Engineer: The target is a DUF2808 domain-containing protein from Microcystis.

Target sequence: MKVINLILASSILILTNMLSSPAIAQTKLFKMTCVKSGRVFFEESNVSISRKLFKSIMYMIYDTATITCDLTSSGQRFSQLDLAFGISDGERCRLSQFVSLYLDGKNVGNFELNSGILKTTRLNIAGKRSFFLEFQGANCSASGAVHFVNATLR

Starting minibinder: SERARKYREAVREVAEPAAERNAREGRRPEDADEADVVRYRAPDNGEPVRVVLTDEDFAELRALIRRYFQ

Structure prediction before any mutation:
Amino acid sequence: MKVINLILASSILILTNMLSSPAIAQTKLFKMTCVKSGRVFFEESNVSISRKLFKSIMYMIYDTATITCDLTSSGQRFSQLDLAFGISDGERCRLSQFVSLYLDGKNVGNFELNSGILKTTRLNIAGKRSFFLEFQGANCSASGAVHFVNATLR
Amino acid sequence: SERARKYREAVREVAEPAAERNAREGRRPEDADEADVVRYRAPDNGEPVRVVLTDEDFAELRALIRRYFQ
């Protein structure tokens, strides 16, 4: 009787995990309809940030750069945006660089970035249409880029 | 954007006097450590110029930038 109950409990837990973990629709933010200004580059490369290796999927560099994305352009509804971005460990610029985030024109995040700093954020985007990101670089003669290593809509 | 404008103004406020000091002292950007050199746009022609900043210039500039972005 106890062995049968343990087997049934294990089967229920396994089935519950399989049934309670349906495939979650997700896509990359930069696959949406987006408009950019300034120096914004969709070039994949490996970067070291906080002494960890990441794949950069987009970078912004030098001075002011922006990207605006229509969160509804795929026809799917998303409730969450995961972002991760940072400055390479090798960056020699002596000034902070900044990222500001907006949803439907409202400021929802401000981040100061320095060499070797990775920032992560999770935004509630349910019911939002417009995502706007502004990068303000320091315009250092030494290159100053922010690298995006995750930008996922769920 | 207002933040981008204020950032550029902060850089100009520190870099313009530094550019004049560079000229007086014969300090050239090509002779300096690249990490000490910034670019700024003069308001008249908009051409970017390279300017060598001192540690004091960087400290002042960081303080101005934080005021505008905090």

Analyst: Every structure and effect on binding here is a computed prediction, not a measurement.

Engineer: What does p.Tyr7Met/p.Val37Thr do to the starting binder?

Analyst: It ranks higher and becomes the current lead. In helix 1, Met7 loses tyrosine's hydrogen bond to the target's Ser96 backbone but still rests against target Phe98, Gln136 and Ala138. In strand 1, Thr37 keeps the backbone pairing with target Ser141 and adds hydrogen bonding to it. A hydroxyl on a valine-like shape plausibly suits that serine, though either mutation could explain the gain.

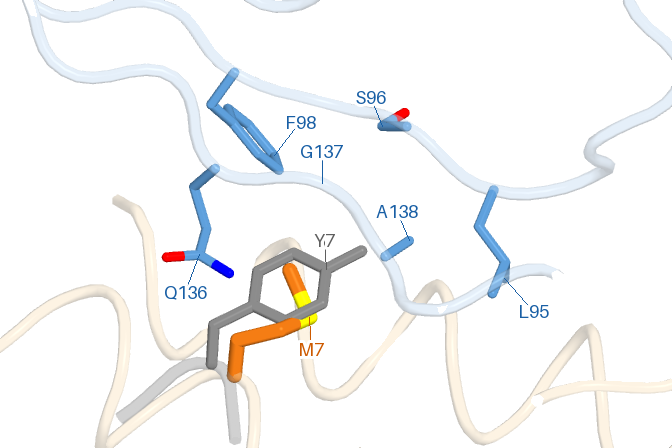
Binder p.Tyr7Met near target Ser96, Phe98 and Gln136, with the old side chain gray, the new one orange and target residues blue. In every panel, a dashed line is a polar contact in that particular model; some don't hold up in repeat predictions, and the text doesn't count them.

Engineer: How does p.Ala35Met/p.Phe69Leu compare with that lead?

Analyst: Predicted affinity decreases. The binder's loop residue Met35 reaches target Arg94 as well as Arg92, while Leu69 in helix 2 keeps target Phe98 but loses Gln136. Leucine may cover that surface less well than a ring, or methionine may be poorly suited to the charged loop.

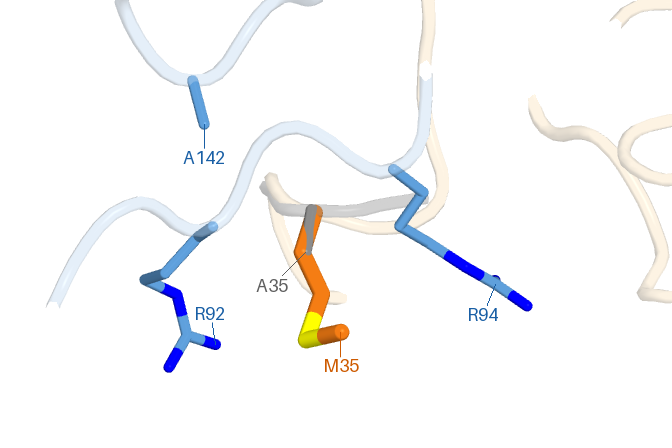
Binder p.Ala35Met near target Arg92 and Arg94.

Engineer: What about p.Ala4Val/p.Ile65Val?

Analyst: This candidate ranks lower. Val4 in helix 1 adds target Glu134 to its Thr64 contact, but the shorter Val65 in helix 2 loses target Leu95, retaining only Phe98. Thinner hydrophobic packing is a possible cause.

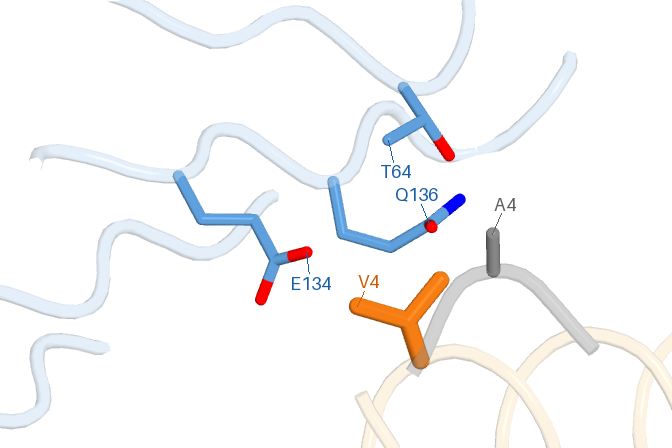
Binder p.Ala4Val near target Thr64, Glu134 and Gln136.

Engineer: And p.Met7Gln/p.Thr37Val/p.Phe58Arg?

Analyst: It ranks far lower. The binder cannot be placed reliably, so there are no new contacts to interpret. In the current lead, Phe58 in helix 2 lies against target Arg94 and Leu95, where another arginine might be repelled. The candidate also makes position 7 polar and removes Thr37's hydroxyl.

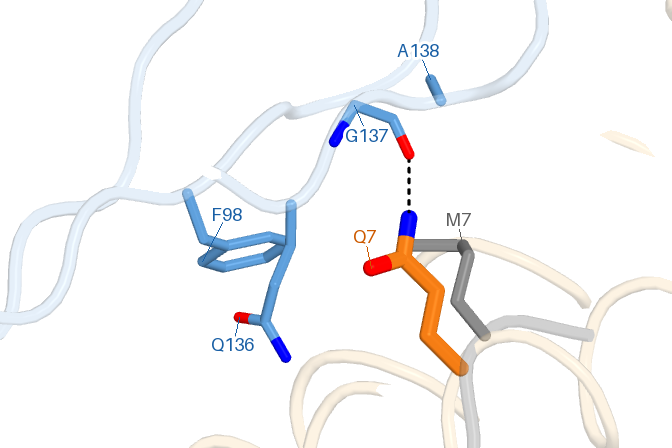
Binder p.Met7Gln with target Phe98, Gln136 and Ala138.

Engineer: What happens with p.Ser1Ile/p.Glu34Leu/p.Val38Tyr?

Analyst: Predicted affinity decreases sharply. In strand 1, where valine only grazes the target, Tyr38 meets target Leu95 and hydrogen-bonds to the Ala138 backbone. Leu34 preserves the loop's contacts with target Ser141 and Ala142, while Ile1, lacking a hydroxyl, bonds to target Glu134 through its backbone. Elsewhere, binder Met7 loses target Phe98 and binder Arg3 loses target Asn110, so the added bulk may displace helix 1.

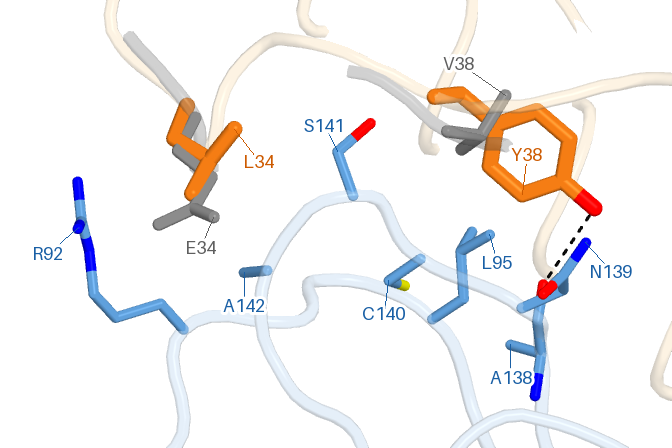
Binder p.Val38Tyr/p.Glu34Leu near target Leu95, Ala138, Ser141 and Ala142.

Engineer: How does p.Thr37His/p.Val38Leu fare?

Analyst: It is expected to reduce affinity. Leu38 gains packing against target Asn139 and Cys140. His37 keeps the backbone pairing with target Ser141 but lacks threonine's additional hydrogen bonds, which suggests that a small hydroxyl group fits better there.

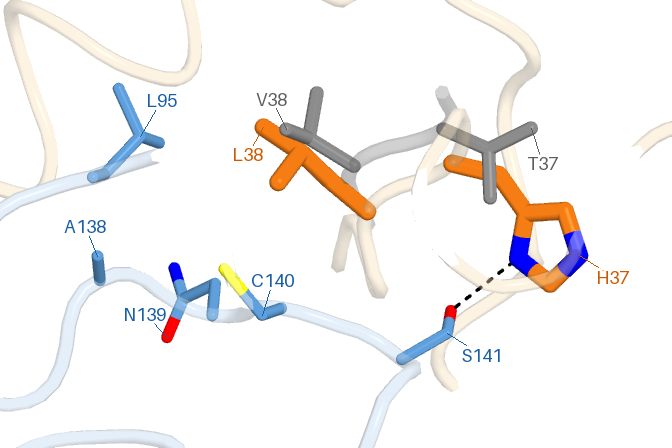
Binder p.Val38Leu/p.Thr37His near target Asn139, Cys140 and Ser141.

Engineer: What about p.Arg3Lys/p.Arg39Lys/p.Phe69Glu?

Analyst: This is predicted to destabilize the complex greatly. In helix 1, Lys3 loses arginine's hydrogen bonds to target Ser100 and Asn110, while Lys39 in strand 1 stays paired with the target's Asn139 backbone. Glu69 loses target Gln136 and puts a charge against the target's Phe98 ring, probably a poor trade for nonpolar packing.

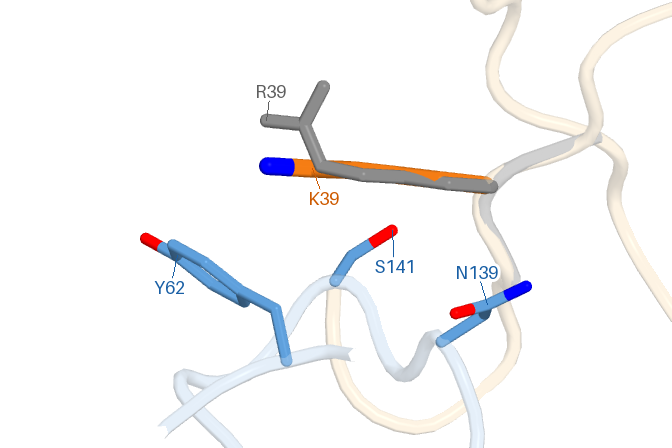
Binder p.Arg39Lys near target Tyr62, Asn139 and Ser141.

Engineer: And p.Met7Thr/p.Glu34Gly?

Analyst: The candidate ranks much lower. Thr7 hydrogen-bonds to target Gln136 but gives up methionine's packing across Phe98, Gln136 and Ala138. Gly34 nearly loses touch with target Ser141 and Ala142, and may loosen the binder's loop. Either shortened side chain could be responsible.

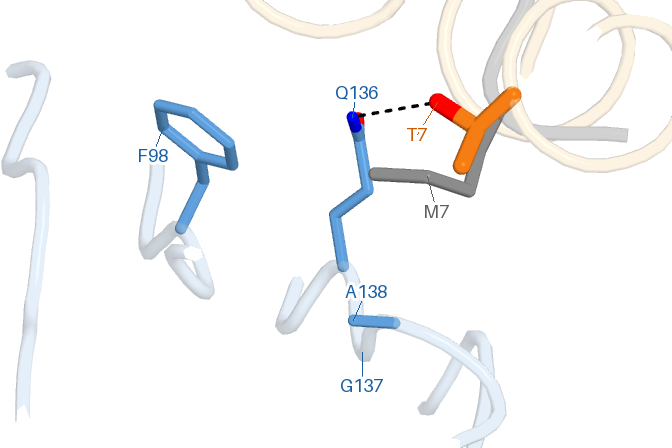
Binder p.Met7Thr near target Phe98, Gln136 and Ala138.

Engineer: What does p.Glu13Arg/p.Arg39Phe do?

Analyst: Predicted affinity increases, making this the current lead. Phe39 retains the backbone pairing with target Asn139 and adds packing against Tyr62, Asn139 and Cys140, while binder Val11 also reaches target Asn139. Broader coverage of this target loop may be the benefit. Position 13 in helix 1 has no consistent target contact before or after, though an indirect effect is possible.

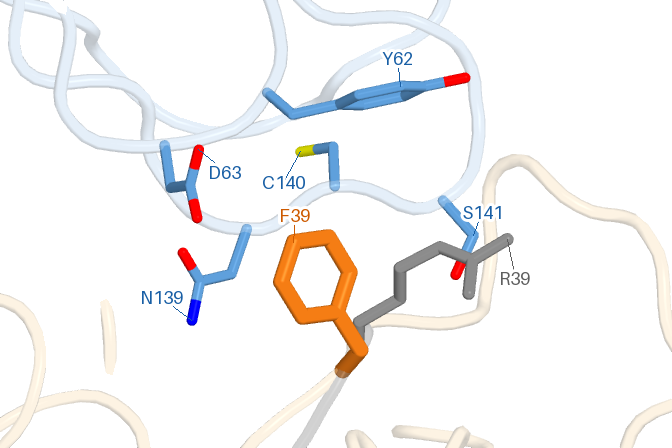
Binder p.Arg39Phe near target Tyr62, Asn139 and Cys140.

Engineer: How does p.Phe58Glu/p.Ile65Phe compare?

Analyst: It is expected to reduce affinity substantially, although Glu58 forms a salt bridge with target Arg94. That swap also replaces a ring with a carboxylate beside the target's hydrophobic Leu95. Phe65 keeps target Phe98 but trades Leu95 for Ala138, so both mutations may leave that leucine less well covered.

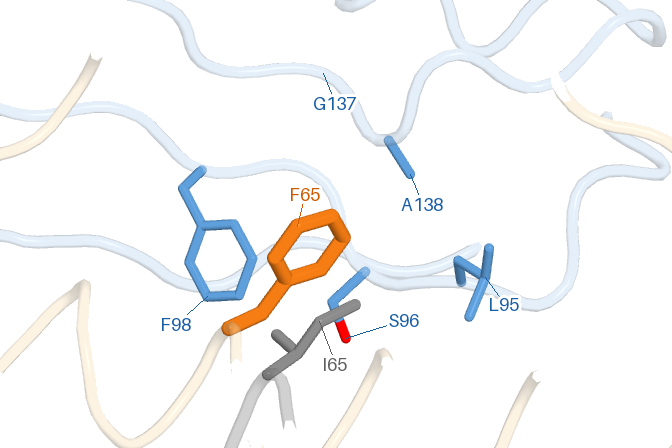
Binder p.Ile65Phe near target Leu95, Phe98 and Ala138.

Engineer: What about p.Ser1Asn/p.Ile65Tyr?

Analyst: It ranks about the same, so the current lead stays. Tyr65 keeps target Leu95 and Phe98 and adds hydrogen bonds to the target's Ala138 backbone and Asn139. Asn1 loses the bond to target Glu134, and binder Met7 loses target Ala138. The gains and losses may cancel.

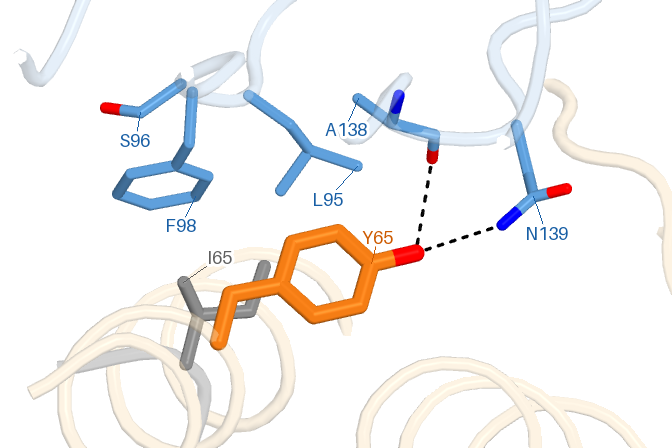
Binder p.Ile65Tyr near target Leu95, Phe98, Ala138 and Asn139.

Engineer: And p.Ser1Gln/p.Arg3Asp?

Analyst: Predicted affinity is essentially unchanged, and neither mutation is kept. Gln1 loses the hydrogen bond to target Glu134. Asp3 still bonds to target Ser100 and gains contact with Gln136, though it sits near the like charge of Glu134. This end of the binder appears to tolerate even a charge reversal.

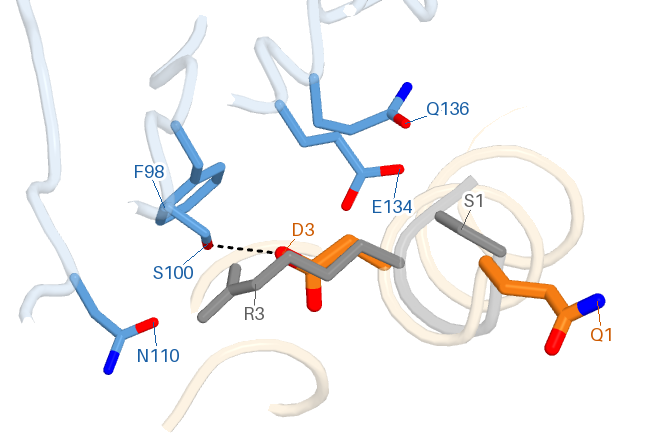
Binder p.Arg3Asp/p.Ser1Gln near target Ser100, Glu134 and Gln136.

Engineer: What happens with p.Phe39Arg/p.Pro48Leu/p.Leu61Ala?

Analyst: It is predicted to stabilize the complex and becomes the current lead. The restored Arg39 keeps the strand pairing, lies against target Tyr62, Asn139 and Ser141, and hydrogen-bonds to the Cys140 backbone. Leu48 in strand 2 only brushes target Asn139, and Ala61 in helix 2 largely withdraws from target Leu95. These contacts do not clearly explain the gain, and since the opposite swap at position 39 also features in an improved candidate, neither residue is shown to be superior.

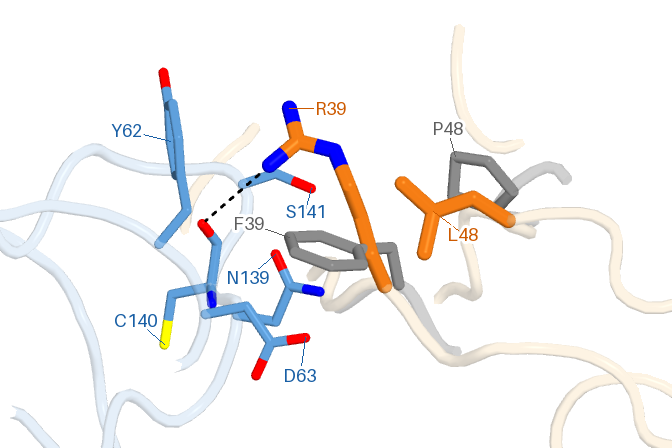
Binder p.Phe39Arg/p.Pro48Leu near target Tyr62, Asn139 and Cys140.

Engineer: How does p.Met7Asn/p.Leu48Ser fare?

Analyst: Predicted affinity decreases steeply. Whereas Met7 spans target Phe98, Gln136, Gly137 and Ala138, the shorter, polar Asn7 hardly reaches that surface. Ser48 has no lasting target contact. Lost packing at position 7 is a likely contributor, though binder Arg39 also loses packing against target Asn139 and Ser141.

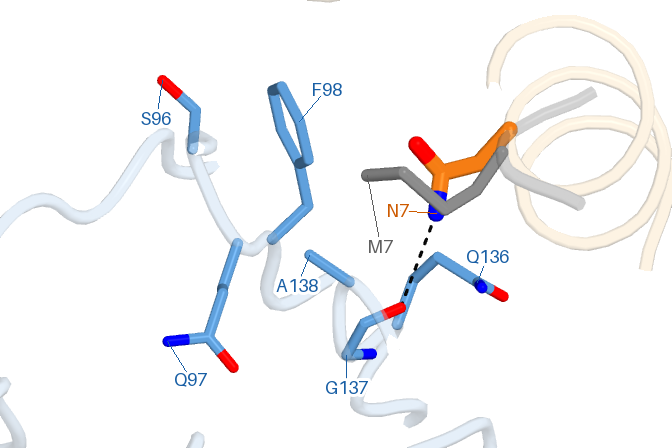
Binder p.Met7Asn near target Phe98, Gln136 and Gly137.

Engineer: And p.Met7Gln/p.Arg39Glu?

Analyst: It ranks far lower. Gln7 keeps target Phe98 and Gln136 and hydrogen-bonds to the Gly137 backbone, but loses Ala138. Glu39 stays paired with target Asn139 while giving up arginine's packing and its bond to Cys140. The new hydrogen bonds apparently cannot make up for those losses.

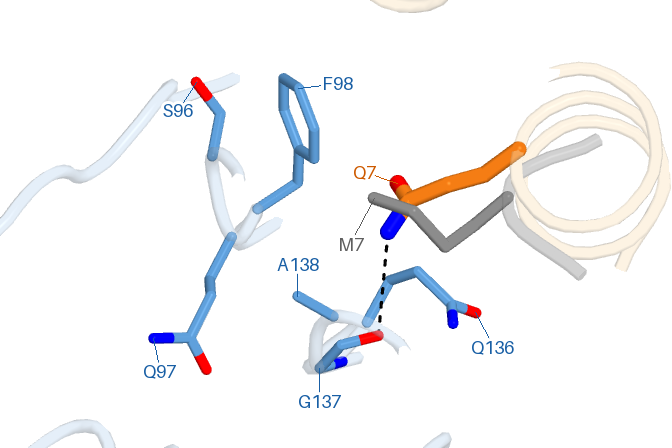
Binder p.Met7Gln near target Phe98, Gln136 and Gly137.

Engineer: What about p.Arg8Met/p.Ala35Ser?

Analyst: This is expected to reduce affinity greatly. In helix 1, Met8 cannot make arginine's side-chain hydrogen bond to target Thr64, and binder Ser1, Arg3 and Met7 also shed contacts. Ser35 stays against target Arg92 and adds a hydrogen bond. Arg8 may help seat the helix, although its effect is not isolated.

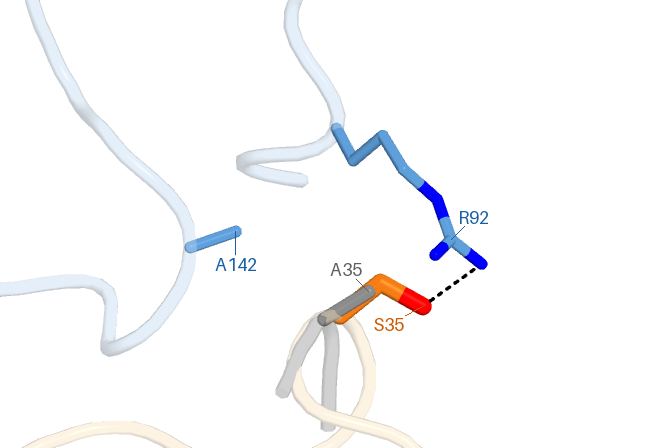
Binder p.Ala35Ser near target Arg92 and Ala142.

Engineer: Which design is best overall, and what does this target want?

Analyst: The current lead, carrying p.Tyr7Met/p.Glu13Arg/p.Val37Thr/p.Pro48Leu/p.Leu61Ala, is best and ranks far higher than the start.

Final sequence: SERARKMREAVRRVAEPAAERNAREGRRPEDADEADTVRYRAPDNGELVRVVLTDEDFAEARALIRRYFQ

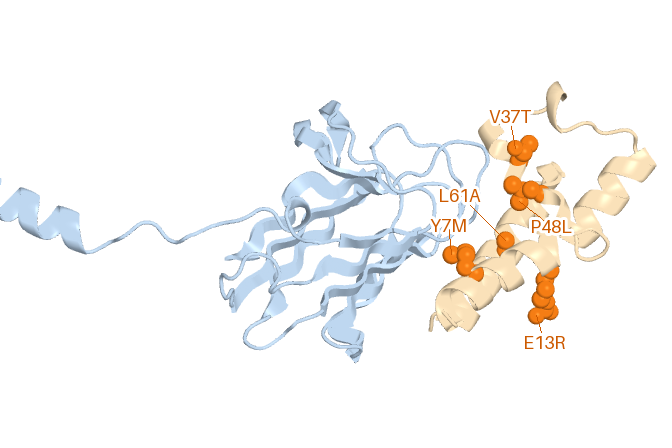
The final complex, with the target pale blue, the binder pale orange and side chains that differ from the start as orange spheres.

Analyst: Every candidate combines mutations, so preferences at single positions are inferences. The predictions favor nonpolar cover over the target's Leu95, Phe98 and Ala138, supplied by binder Met7, Phe58, Ile65 and Phe69, with tyrosine tolerated at 65. They also favor a strand paired with target Asn139 and Ser141, carrying threonine at binder position 37 and a large packing side chain, arginine or phenylalanine, at 39. Around these, the best design keeps binder Arg8 bonded to target Thr64, and binder Asp33, Asp36 and Asp55 in salt bridges with target Arg92 or Arg94, though those aspartates are never varied.

The predictions disfavor candidates with glutamine, asparagine or threonine at binder position 7, charges at 58 or 69, bulkier residues at 38, or methionine at 8. A new hydrogen bond or salt bridge seldom appears to repay the loss of hydrophobic packing on this target.